Researcher: The target is an HTH arsR-type domain-containing protein from Phycisphaerae.

Target sequence: MQKRGLAANELELEPLVGLFRLLSDKTRLNILMLLTKGERNVTSLCEELGLPQPTVSHHLGLLRMSNLIGNRRNGKQVFYGLNGQVEAGGDRGLQIAVEDFDIRITPRAG

Starting minibinder: MKTAKEVAEELAKEFNVEIEMYNEGSSLFIDMRPKGSDISQELEIFHHGITEFSEEQRVRIHEEVVRLFLENVFPILIYIYKKEQ

This is the structural model for those sequences.
Amino acid sequence: MQKRGLAANELELEPLVGLFRLLSDKTRLNILMLLTKGERNVTSLCEELGLPQPTVSHHLGLLRMSNLIGNRRNGKQVFYGLNGQVEAGGDRGLQIAVEDFDIRITPRAG
Amino acid sequence: MKTAKEVAEELAKEFNVEIEMYNEGSSLFIDMRPKGSDISQELEIFHHGITEFSEEQRVRIHEEVVRLFLENVFPILIYIYKKEQ
């Protein structure tokens, strides 16, 4: 039996609350935006963000724990990339699937 | 019960932004712009069970999702976009 109608109350929104709070950080958002352009290792992310490795690794851990990114070995290096729950939403946007929601976030210039 | 128009007006006042909301197909589209800015953020919300929701349920879900976005994500995105200009 599917829980649609009333199941969309606050309890059904908990995954979105978690997602939006995770996205409420400049470093984490910038990591996700960089990863929409392709996979990166930690050294590359640190250089592009101008941040020390412990800081970037901390945020990568949070993003992995929340299943927004994954990693894979490519030769001697570990590369991080989006894991399908988050995808590029065009050139500068994000598309995210959470439970029964599809959310698309797109910048617009005016 | 609140209408979508009332929700948009309340959120626009609460967060001091310009908001345009409209439905296209089964998705809700929301354009949000800080007052005085030439940069805006579009949010599209689709729920797979939307056809089973009453109008009141849809408005409430959309209000809650948009509020969460305005509170948590929107300010950071706008900050990032401004630095890119």

Modeller: All structures and binding effects here are predicted by computation, not measured.

Researcher: With Val65Phe in the binder's second helix, does it still hold the target as well?

Modeller: No, it is predicted to hold far less well. Valine sits against target Leu16, Phe20 and Phe101. Phenylalanine trades Phe101 for target Ile103, which binder Ile45 stops touching. The ring probably crowds this hydrophobic spot.

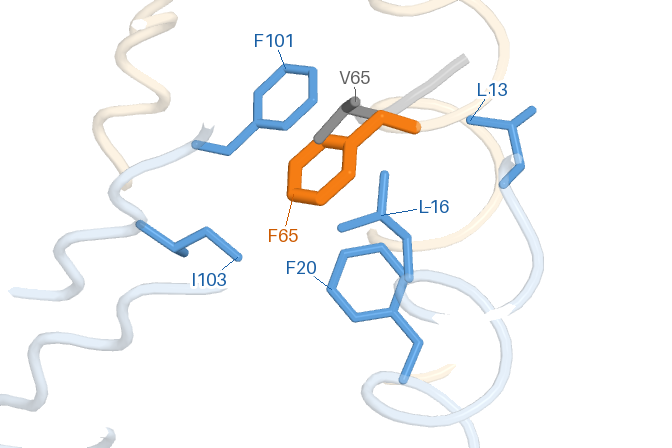
Val65Phe near target Leu16, Phe20, Phe101 and Ile103, with the old side chain gray, the new orange and target residues blue. Dashes in these pictures mark polar contacts in a single prediction; the description keeps to bonds found in a majority of the models.

Researcher: Any binding benefit from Glu42Arg, Leu43Arg and Phe69Leu?

Modeller: None. They are a large predicted liability, with no reliable placement on the target. Glu42, in the binder's third strand, forms a salt bridge with target Arg108, which arginine could repel. Losing Phe69's ring against target Phe20 and Ile105, or charging position 43, could also matter.

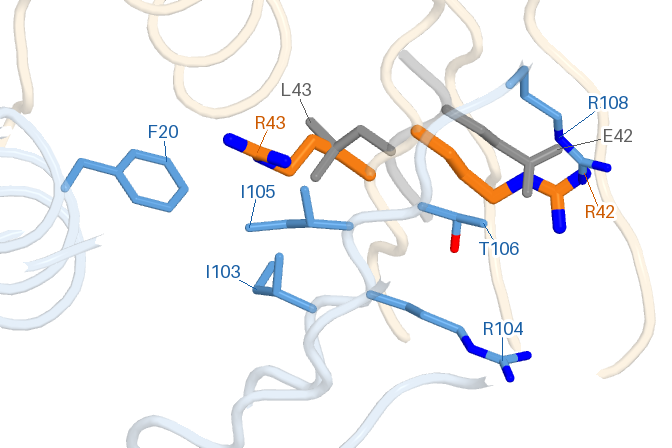
Glu42Arg and Leu43Arg laid onto the earlier pose, near target Ile103, Ile105 and Arg108.

Researcher: Do His48Asn, Val65Tyr and Val73Gly improve binding?

Modeller: No, a large regression is predicted, and the binder sits differently. The His48 loop's hydrogen bonds to target Asp100 and Asp102 go, as does Val73's contact with target Phe20 and Leu23. Tyr65 only grazes that Phe20. The blame cannot be divided.

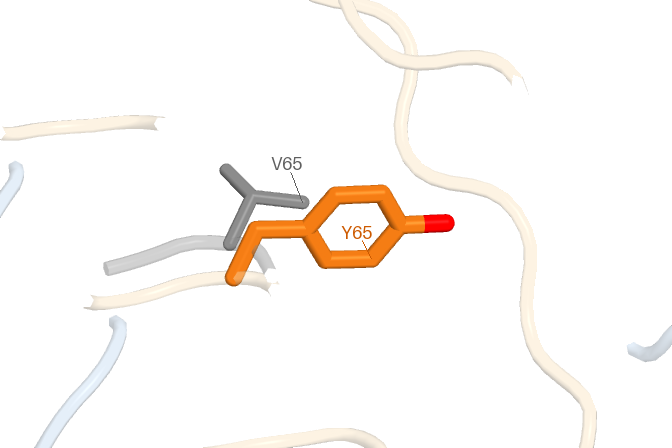
Val65Tyr with the old binder laid onto the new pose, where no target residue is close enough to draw.

Researcher: Is the hold as good with Gln41Asn and Phe69Gly?

Modeller: No, the predicted hold is far weaker, with no dependable pose. The shorter asparagine may miss Gln41's hydrogen bond to the target's Thr106 backbone, while glycine removes a hydrophobic ring and tends to loosen helices.

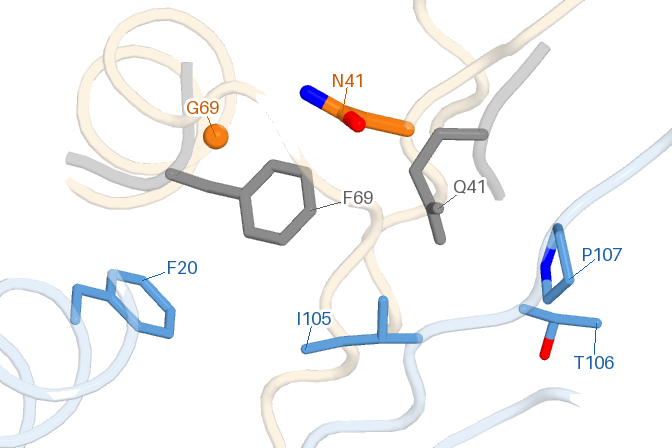
Gln41Asn and Phe69Gly laid onto the earlier pose, near target Phe20, Ile105 and Thr106.

Researcher: Is anything gained from Ile39Arg and Glu44Asp in the third strand?

Modeller: No, predicted binding suffers greatly. Position 39 stays marginal, while Asp44 keeps the backbone hydrogen bond to target Arg104 and adds a salt bridge. Binder Phe46 and Phe69 lose contact with target Asp102 and Ile105, respectively, but the contacts hardly explain so large a drop.

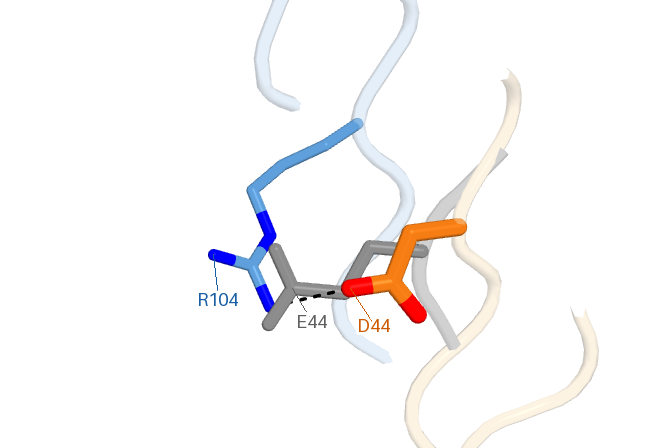
Glu44Asp beside target Arg104.

Researcher: Is Ile45Lys an improvement?

Modeller: No, it is a large computed regression, with no trustworthy pose. From the strand, Ile45 rests against target Phe101 and Ile103. Lysine would bring a charge into that oily patch, probably at a high cost in lost hydration.

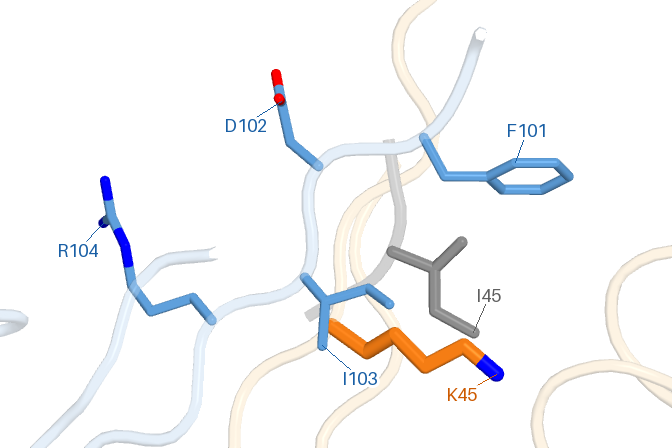
Ile45Lys near target Phe101 and Ile103.

Researcher: Does the binder hold as well with Ile45Leu and Leu77Asn?

Modeller: No, far less well, in a different predicted pose. Leu45 has no lasting target contact, and helix position 77 leaves target Leu29 to hydrogen-bond with target Thr106 and Arg108. Either the altered branching or the lost hydrophobic side chain might unseat it.

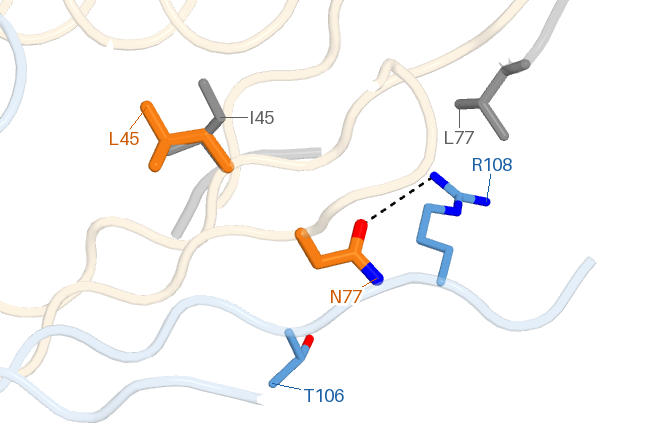
Leu77Asn and Ile45Leu with the old binder laid onto the new pose, showing target Thr106 and Arg108.

Researcher: Any benefit from Leu43Trp, Glu52Gln and Tyr79Phe?

Modeller: None, they carry a heavy predicted penalty. Leu43 only brushes the target strand, whereas tryptophan presses against target Phe20, Ile103 and Ile105, and binder Gln41 loses its hydrogen bond. Loop position 52 stays unengaged, and 79 still meets target Lys26. Crowding is plausible but not isolated.

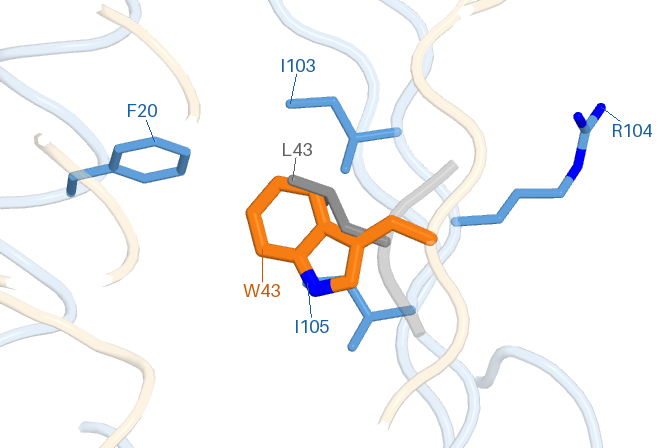
Leu43Trp among target Phe20, Ile103 and Ile105.

Researcher: Do Ser40Glu, Ile61Leu and Val73Glu make a better binder?

Modeller: No, the prediction is far worse and settles on no clear pose. Ser40 pairs with target Arg108 through the backbone, and Ile61 touches target Phe101. I suspect Glu73 most, since it would put a charge against target Phe20 and Leu23.

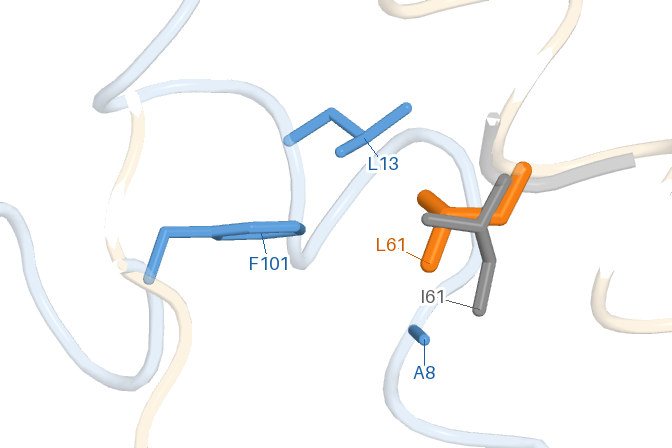
Ile61Leu laid onto the earlier pose, near target Ala8, Leu13 and Phe101.

Researcher: Does the hold survive Glu52Asp, Phe53Met and Ile61Val?

Modeller: Yes, it is predicted to hold about as well. Loop positions 52 and 53 have no steady target contact either way. Val61, still branched and hydrophobic, keeps target Phe101 and adds target Leu11. With no gain, the starting sequence remains the working design.

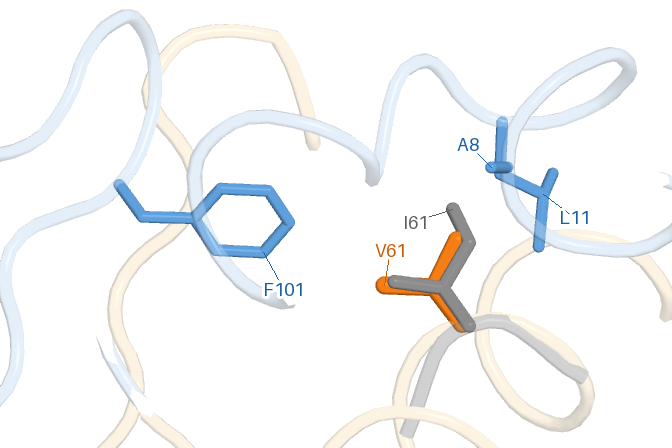
Ile61Val near target Leu11 and Phe101.

Researcher: Does Val65Met bring any benefit?

Modeller: None, it is a large predicted liability. Methionine keeps target Leu16 and Phe101 but loses Phe20, and binder Ile45 loses target Phe101. Like the aromatic rings, it may be too large for valine's place.

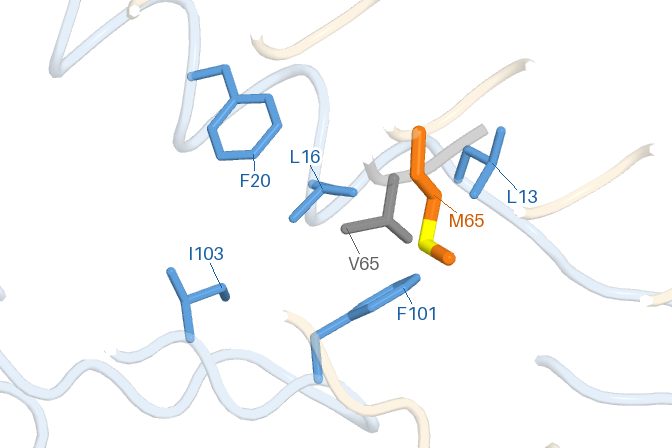
Val65Met among target Leu16, Phe20 and Phe101.

Researcher: Do Ser40Pro, Gln41Tyr and Gln57Glu represent an improvement?

Modeller: No, a predicted regression. Pro40 keeps the backbone bond to target Arg108, Tyr41 swaps a hydrogen bond for contact along target Ile105 to Pro107, and position 57 stays peripheral. Binder Asp38 loses its backbone bond to target Gly110, so proline may distort the strand's end.

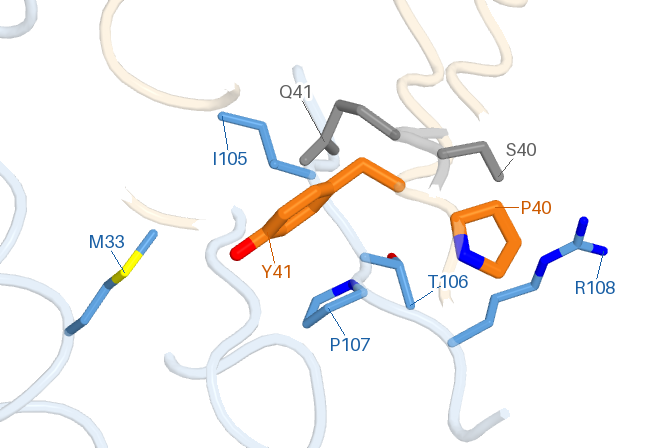
Gln41Tyr and Ser40Pro beside target Ile105, Thr106, Pro107 and Arg108.

Researcher: With Leu43Arg alone, does the binder hold as well?

Modeller: No, far less well in the prediction, and the pose shifts. Arginine, like leucine, only skims the target strand, but binder Ile45 loses target Ile103 and binder Phe69 loses target Ile105. A long, charged side chain probably disturbs the hydrophobic packing around it.

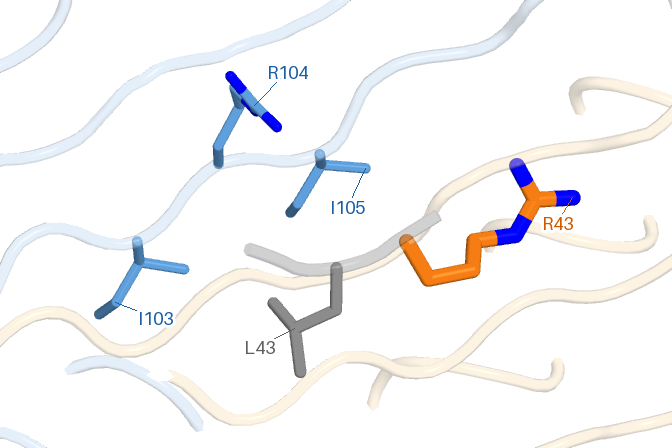
Leu43Arg near target Ile103, Arg104 and Ile105.

Researcher: Any benefit from Leu43Glu, Phe46Asn and His47Glu?

Modeller: None. Predicted binding is far poorer, and the placement is uncertain. Phe46 lies against target Asp102, and His47 against target Asp100 and Phe101. Glu47 could be repelled there, while Glu43 again brings charge near hydrophobic residues.

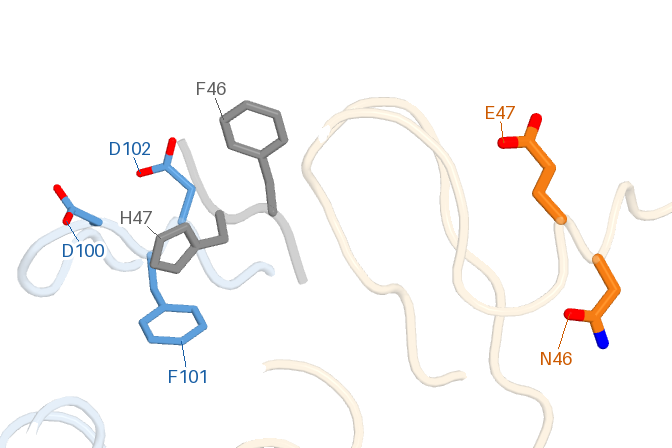
Phe46Asn and His47Glu laid onto the earlier pose, near target Asp100, Phe101 and Asp102.

Researcher: Do His47Met and Ile76Thr improve binding?

Modeller: Yes, a predicted improvement, and this becomes the working design. Met47 leaves target Asp100 and lies against target Leu11 and Phe101, which suit a flexible hydrophobic chain. On the helix, Thr76 keeps isoleucine's contacts with target Lys26 and Leu29 and adds a hydrogen bond to the target's Ser24 backbone. Either mutation could be responsible.

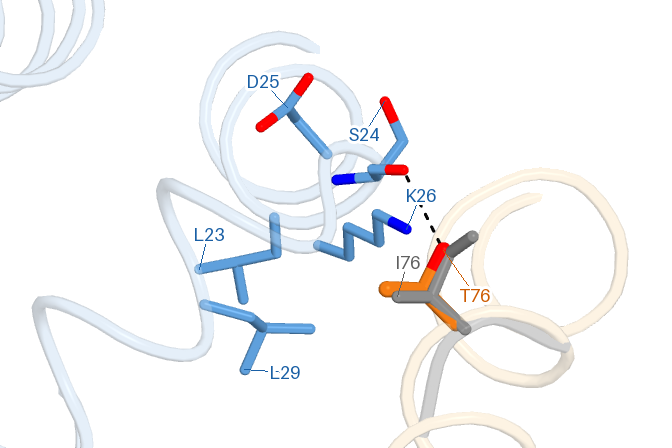
Ile76Thr near target Ser24, Lys26 and Leu29.

Researcher: With Phe69Tyr added, does the working design hold as well?

Modeller: Yes, and even better by prediction, so it is carried forward. The ring still meets target Phe20 and Ile105, and binder Ile45 regains target Phe101, though binder Gln41 loses its hydrogen bond. The hydroxyl has no evident target partner, so the cause is unclear.

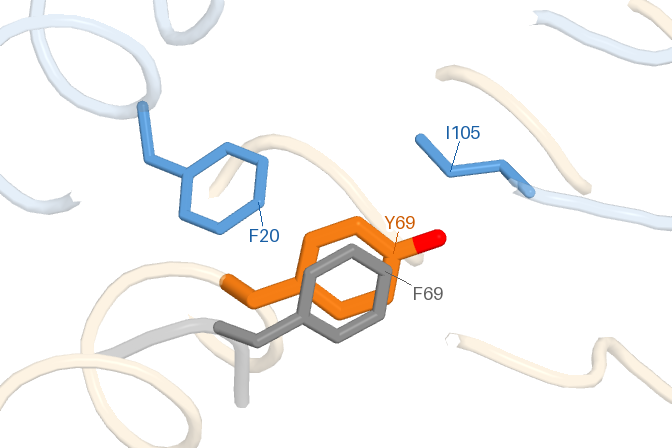
Phe69Tyr against target Phe20 and Ile105.

Researcher: Any benefit from Arg60Glu, Tyr69Phe and Thr76Phe?

Modeller: None, they are a predicted liability. Glu60 gives up arginine's hydrogen bond to the target's Asn9 backbone and its contact with target Leu13. Phe69 undoes the previous mutation and loses target Ile105, while Phe76 slips off target Leu29. Each could contribute.

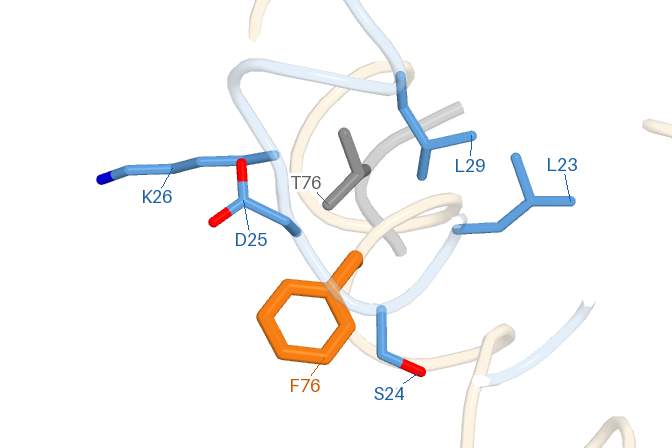
Thr76Phe near target Ser24, Asp25, Lys26 and Leu29.

Researcher: Are Gln41Ile, Phe46Val and Asn72Glu an improvement?

Modeller: Yes, predicted binding improves, and all three join the working design. Ile41 touches target Ile105 more lightly than glutamine, Val46 keeps the backbone bond and contact with target Asp102, and Glu72 stays against target Ser24. The contacts explain little, but isoleucine and valine favor strands and glutamate suits helices, so the fold may be steadier.

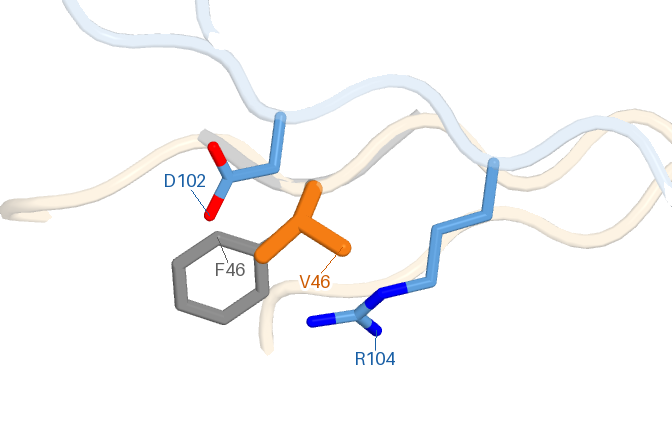
Phe46Val beside target Asp102 and Arg104.

Researcher: Which design is best overall?

Modeller: That one, carrying Gln41Ile, Phe46Val, His47Met, Phe69Tyr, Asn72Glu and Ile76Thr. It is predicted to bind far better than the start, with a confidently modelled interface.

Final sequence: MKTAKEVAEELAKEFNVEIEMYNEGSSLFIDMRPKGSDISIELEIVMHGITEFSEEQRVRIHEEVVRLYLEEVFPTLIYIYKKEQ

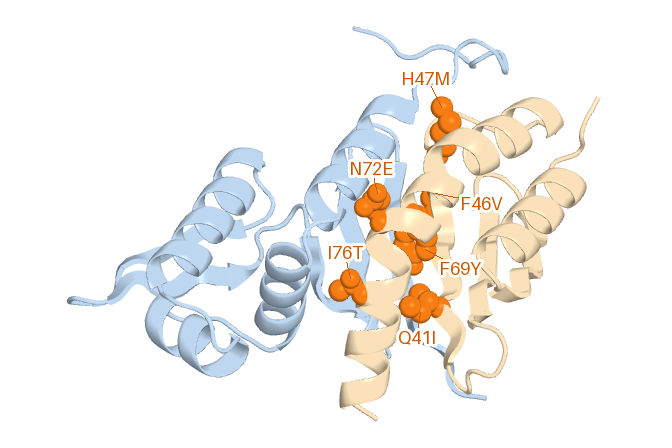
The final complex, with the target pale blue, the binder pale orange and side chains that differ from the start as orange spheres.

Researcher: What does this target want from a binder?

Modeller: The predictions favor a strand paired with the target's own, and a helix covering the hydrophobic surface alongside. The binder's even positions from 38 to 48 make backbone hydrogen bonds along target Gly110 to Asp100. Binder Glu42 and Glu44 add salt bridges to target Arg108 and Arg104, and binder His48 hydrogen-bonds to target Asp102.

Between them, the binder does best with hydrophobic Leu43, Ile45 and Met47, the last two meeting target Phe101. Its helix favors compact valines at 65 and 73 and tyrosine at 69, all around target Phe20, with Leu77 against target Leu29. The best design also has Arg60 reaching the target's backbone and a small, polar Thr76, though neither is tested alone.

The clearest things to avoid are arginine at 43, lysine at 45 and larger side chains at 65. Combined mutations also caution against charge at 73, losing the ring at 69 and proline in the pairing strand.